Biochemist: The target is the N-acyltransferase YncA: MKIRNADPKDIPEILALYNHAVRETTAAWTTREETLEERLNWFENRQLAGLPVLVAETEEGSVAGFASYGSFRAKEGYRLTAEHTVYVDPRVQRRGVGRKLLTQLISTATANGYHVLVGVVDGDNAASIALHSAVGFEVTGRLPQLGTKFGRWLDLVFLTKVLDEKAAAPVG

The starting minibinder is: MSDEIIVEEFLRQLEEFFQKAFESGGNPEDVIRVVWKEGRDILKRFIENNPDKDGEFRKRLRSLWIRIIVEVVRFLKKESSI

Predicted starting complex, target first:
Amino acid sequence: MKIRNADPKDIPEILALYNHAVRETTAAWTTREETLEERLNWFENRQLAGLPVLVAETEEGSVAGFASYGSFRAKEGYRLTAEHTVYVDPRVQRRGVGRKLLTQLISTATANGYHVLVGVVDGDNAASIALHSAVGFEVTGRLPQLGTKFGRWLDLVFLTKVLDEKAAAPVG
Amino acid sequence: MSDEIIVEEFLRQLEEFFQKAFESGGNPEDVIRVVWKEGRDILKRFIENNPDKDGEFRKRLRSLWIRIIVEVVRFLKKESSI
């Protein structure tokens, strides 16, 4: 299992993982699947903004998962905070895959000067919460019934990690 | 220069480059990567060379580039599924 930067050849498999999450899980709070054109557009936007897209590649060369981060909020004061996502193929023994992706994403965000990573998950997703806790995230907020999918209310849980606790706040 | 003339030249350069990339051979993954990167460079030059055009025109050129990439990906997946 190798973690590497995504490249355009990976986008069909990234799309398949994302659309599976849309259809079958609460990892994305939408029912609208994307097209290849939409996911290529998303990838280009990430590249133009200098934002990472990581893939976990199996020994067979297939994509077992992907992770990325982007802007948390638009106002300038949030510029050192990123919101991340991680998607793992449910058919792979994914416990190691999600951890490897998230560990590399943390390293990448730290190297790029971010101060905080934020994840947002379904409050009922104990596996995701446990994964994040294992790599040093803390549950820092819960917003009850903030979303809906599959005919039920979903609590939104915030998971945060301060990447360099000793870093001084920027001037200005 | 009219939008239609710029779009025609843009598509011509993209198509010519993509044809050359296919003719050069190589594995499908390398073709996709090269086509993506070089197509982006062509797009960037057209945007830079037409600074008087608005955001909708720039989005139009980008959309055409992405749609061609979609067709390249589909073609190469079909060829590789022997």

All structures and effects discussed here come from computation, not from experimental measurement.

What happens with the binder mutations K44H and K78A?

Structural biologist: Neither lysine, on helices 2 and 3 respectively, keeps a steady contact with the target. The candidate is a better predicted binder and becomes the parent, the design we build on. H44 only grazes target E44 and L48, A78 makes no lasting contact, and binder R40 loses its hydrogen bond to target Q47. These contacts don't explain the gain.

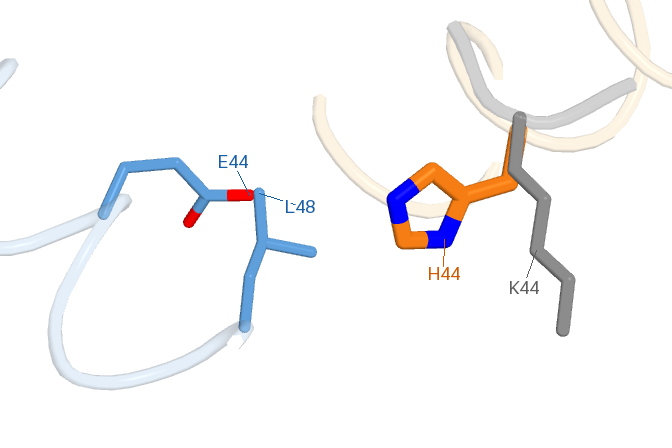
K44H beside target E44 and L48, with the old side chain gray, the new one orange and target residues blue. In every panel, a dashed line is a polar contact in that particular model; a bond that most other predictions lack is treated as absent in the text.

Biochemist: What about R33M with K77M?

Structural biologist: R33, on helix 2, brushes target D7, while K77, on helix 3, has no regular partner. Predicted affinity falls sharply. M33 lies against target D7, P8 and K9, and M77 stays unengaged. Losing a positive charge near the aspartate may outweigh the added packing, but neither mutation is tested alone.

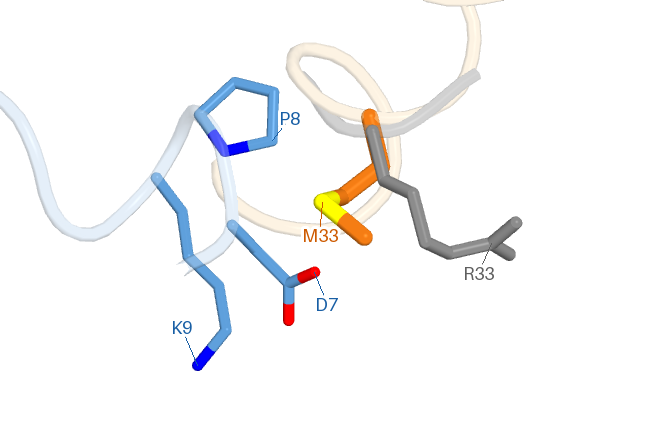
R33M with target D7, P8 and K9.

Biochemist: And K59Q?

Structural biologist: K59 sits on helix 3 with no stable target contact. Predicted affinity is essentially unchanged, so the parent stays. The glutamine doesn't engage the target either, which probably explains the indifference.

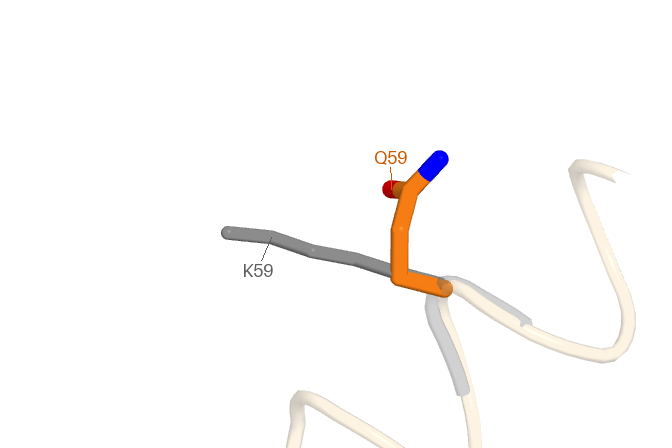
K59Q, with no target residue near enough to draw.

Biochemist: How do R67S and I69A fare together?

Structural biologist: On helix 3, R67 forms a salt bridge with target E37, and I69 rests against target L40. The pair is computed to be highly unfavorable. The binder can't be placed reliably, so there are no new contacts to read. Shortening both side chains plausibly sacrifices a charge pair and hydrophobic packing at once.

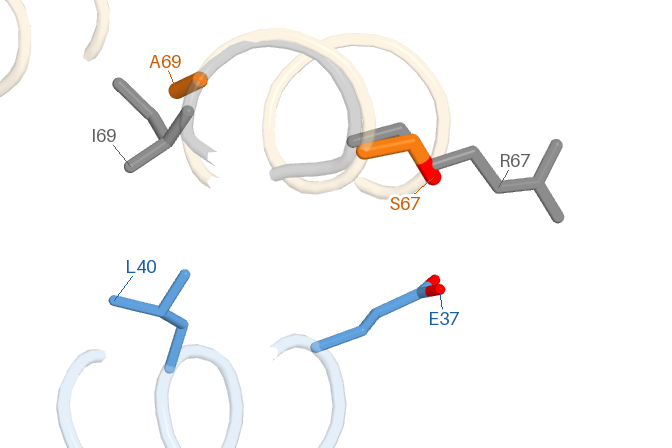
I69A and R67S laid onto the parent's pose, with target E37 and L40.

Biochemist: What does R62I do?

Structural biologist: R62, on helix 3, hydrogen-bonds to the target's N41, including its backbone, and N45, and leans on its E44. This is a much poorer predicted binder, with no dependable binding arrangement. Isoleucine's short, nonpolar side chain cannot donate hydrogen bonds, so the likely cause is the loss of that polar network.

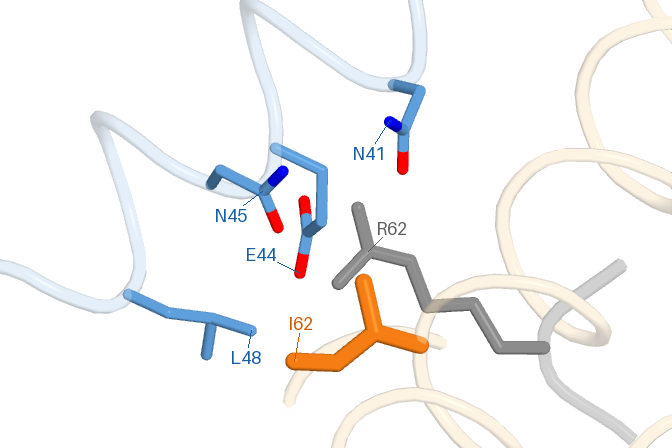
R62I with target N41, E44, N45 and L48.

Biochemist: What about I69L?

Structural biologist: The isoleucine contacts target L40. Predicted affinity falls steeply. Leucine keeps that contact and reaches target P8, but its neighbors rearrange. Binder W36 trades target L40 for D7 and a hydrogen bond to E44, binder I66 moves from target E37 to E44, and binder R40 stops packing against E44. The different branching may disturb the fit in this parent.

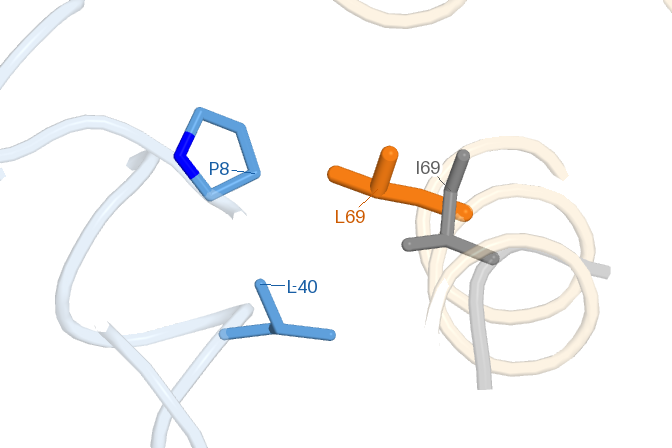
I69L with target P8 and L40.

Biochemist: Suppose N49E, I69L, V70A and L76Y come together.

Structural biologist: I69 touches target L40, and V70 touches target L36 and E37. N49 on helix 2 and L76 on helix 3 have no steady partners. The combination is computed to be favorable, and all four mutations enter the parent.

L69 and A70 keep those contacts, while E49 and Y76 remain unengaged. Binder V73 gains target P12, and binder R74 gains target L36. Binder W36 hydrogen-bonds to target E44 but stops packing against it and L40, and binder R40 also loses its packing against E44. Perhaps the smaller alanine lets the helix settle in a way that accommodates leucine, though no single mutation can take the credit.

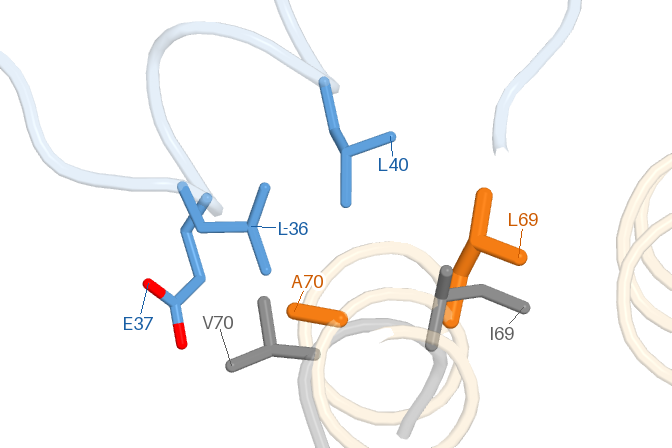
V70A and I69L with target L36, E37 and L40.

Biochemist: How about R40S with R62I?

Structural biologist: R40, on helix 2, makes a salt bridge to target E44, and R62 still bonds to target N41 and N45. Predicted affinity falls a long way, and the binder's placement becomes uncertain. R62I was very damaging alone in the earlier parent, so this says little about R40S.

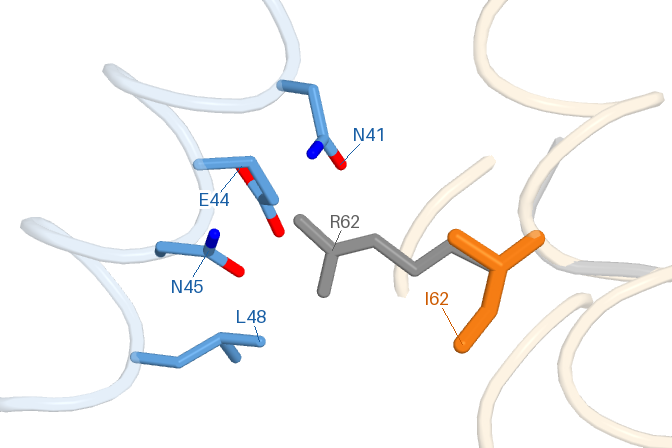
R62I superimposed on the parent's pose, with target N41, E44, N45 and L48.

Biochemist: And E29D, R40S, I66V and A78E?

Structural biologist: On helix 2, E29 lies against target K9 and R40 pairs with target E44. On helix 3, I66 meets target E37 and L40, while A78 has no consistent contact. This candidate is a poorer predicted binder.

D29 gains a salt bridge to target K9, V66 adds target N41, and E78 stays free. S40 hardly reaches target E44, and binder W65 switches from packing against that glutamate to hydrogen bonding. The lost R40 salt bridge or the smaller side chain at 66 could be responsible.

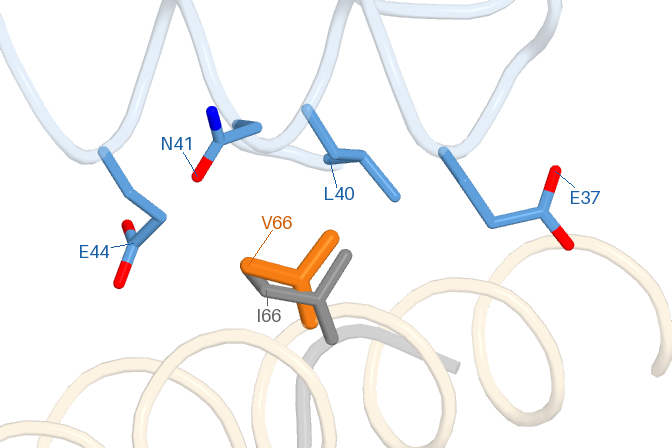
I66V with target E37, L40, N41 and E44.

Biochemist: What comes of E29Q, R67F, A70G and V73M?

Structural biologist: E29 touches target K9, R67 now only skims target E37, A70 meets target L36 and E37, and V73 meets target P12 and L36. The set is computed to be strongly unfavorable.

Q29 and F67 make much the same contacts as before. G70 scarcely touches the target, while M73 spreads over its P8, P12, L36 and L40. Binder I32 loses target P8, and binder K77 loses target P12. Glycine may weaken the helix and methionine may crowd its neighbors, but their effects can't be separated.

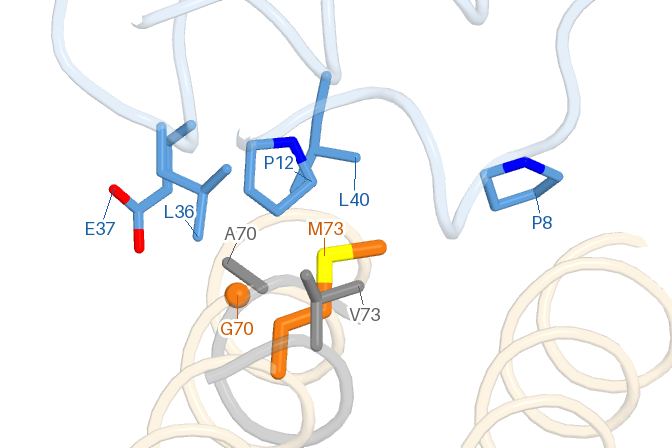
V73M and A70G with target P8, P12, L36, E37 and L40.

Biochemist: What does I66V do by itself?

Structural biologist: I66 sits against target E37 and L40. Predicted affinity falls. Valine keeps E37 but loses L40, while binder W36 gains packing with target E44. Valine does reach L40 in the earlier combination, yet both candidates fare worse, suggesting that isoleucine's extra carbon fills this space better.

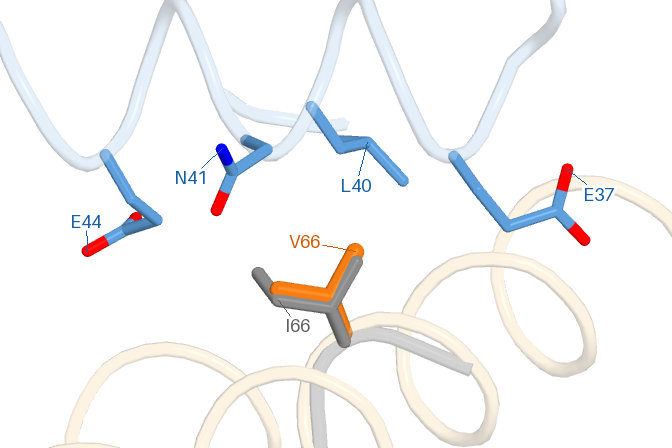
I66V beside target E37, L40, N41 and E44.

Biochemist: And L69A?

Structural biologist: L69 presses against target L40. The mutation is computed to be unfavorable. Alanine barely reaches that leucine. Binder W36 picks up packing with target L40 and E44, loses it with Q47, and moves its hydrogen bond from E44 to Q47. That apparently can't replace the hydrophobic contact between the two leucines.

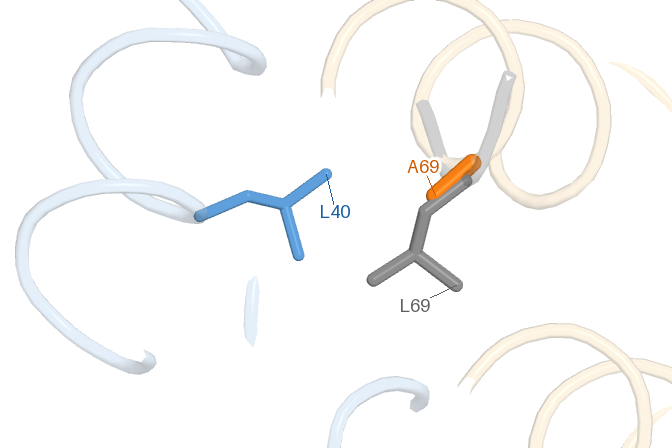
L69A with target L40.

Biochemist: What about E29D, R62I, I66Y and L69S together?

Structural biologist: E29 contacts target K9, R62 bonds to target N41 and N45, and I66 and L69 share target L40, with I66 also touching E37. The candidate is a far poorer predicted binder, and no trustworthy pose emerges. R62I may be enough to explain this, although a bulky tyrosine and a small polar serine could also spoil the packing around target L40.

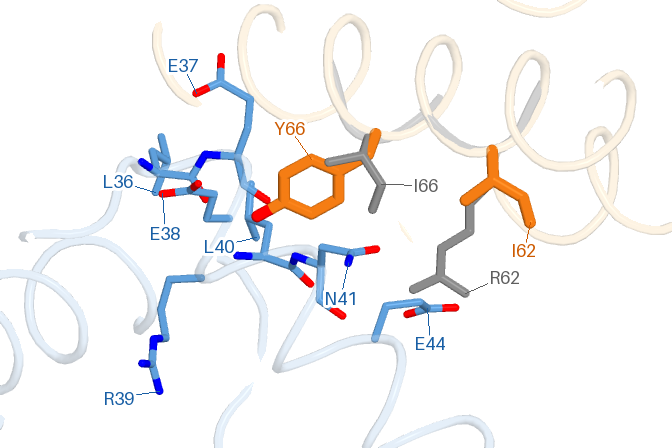
R62I and I66Y laid onto the parent's pose, with target residues including E37, L40, N41 and E44.

Biochemist: How does E29R fare?

Structural biologist: The glutamate rests against target K9. Predicted affinity rises, and this candidate becomes the parent. Arginine packs against target D7 and K9 and forms salt bridges with D7 and D10. Binder P28 also gains target K9, and binder R33 gains target D7. Pairing with the aspartates seems to outweigh the nearby positive charges of target R4 and K9.

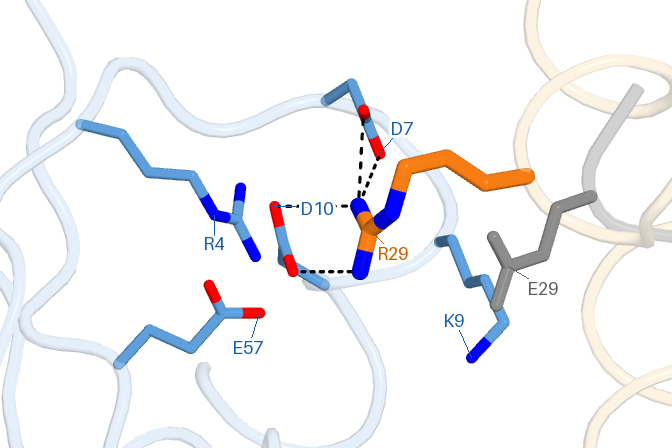
E29R with target R4, D7, K9, D10 and E57.

Biochemist: And K59Q with R67K?

Structural biologist: K59 has no lasting contact, and R67 only brushes target E37. Predicted affinity stays about level, so the parent is retained. Q59 remains unengaged, and K67 grazes E37 with the same charge as arginine, so the interface probably changes little.

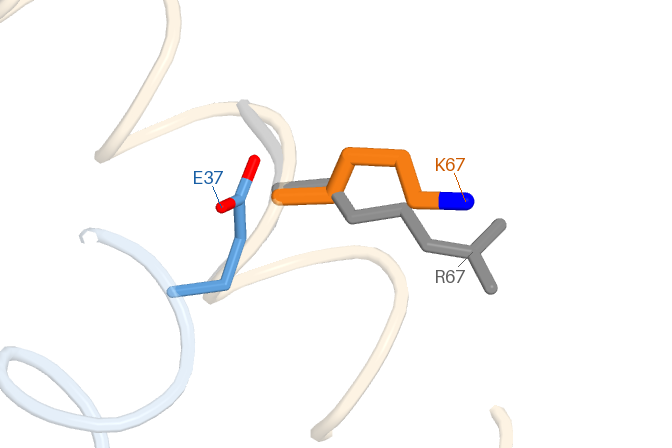
R67K with target E37.

Biochemist: Which design comes out best overall?

Structural biologist: The one carrying E29R, K44H, N49E, I69L, V70A, L76Y and K78A. It is a far better predicted binder than the start, with a confidently modelled interface.

Its sequence is: MSDEIIVEEFLRQLEEFFQKAFESGGNPRDVIRVVWKEGRDILHRFIEENPDKDGEFRKRLRSLWIRILAEVVRFYKAESSI

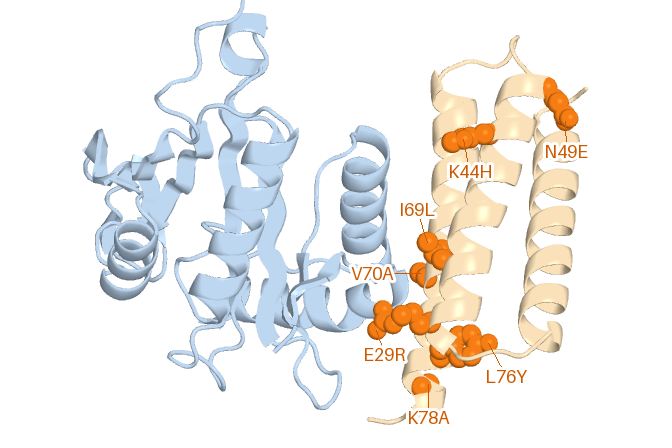
The final complex, with the target pale blue, the binder pale orange and side chains that differ from the start as orange spheres.

Biochemist: What does this target want from a binder?

Structural biologist: The predictions favor a hydrophobic center flanked by arginines. On helix 3, binder R62 supplies hydrogen bonds to target N41 and N45, and I66 and L69 cover target L40. Compact A70 and V73 sit against target L36, though neither position is tested alone. Leucine at 69 depends on context: it is favored only alongside its accompanying mutations.

On helix 2, the predictions favor arginine at 29, facing target D7 and D10. Binder I32 and W36 cover target P8, with the tryptophan also reaching F43 and Q47, but neither is varied. Binder R33, R40 and, on helix 3, R74 form modelled salt bridges with target D7, E44 and E37 respectively, although their individual worth is unresolved.

The predictions argue against replacing R62 with isoleucine or shrinking positions 66 and 69. More tentatively, since the evidence comes from combinations, they disfavor removing the charge at 33 or 40, or pairing glycine at 70 with a long side chain at 73.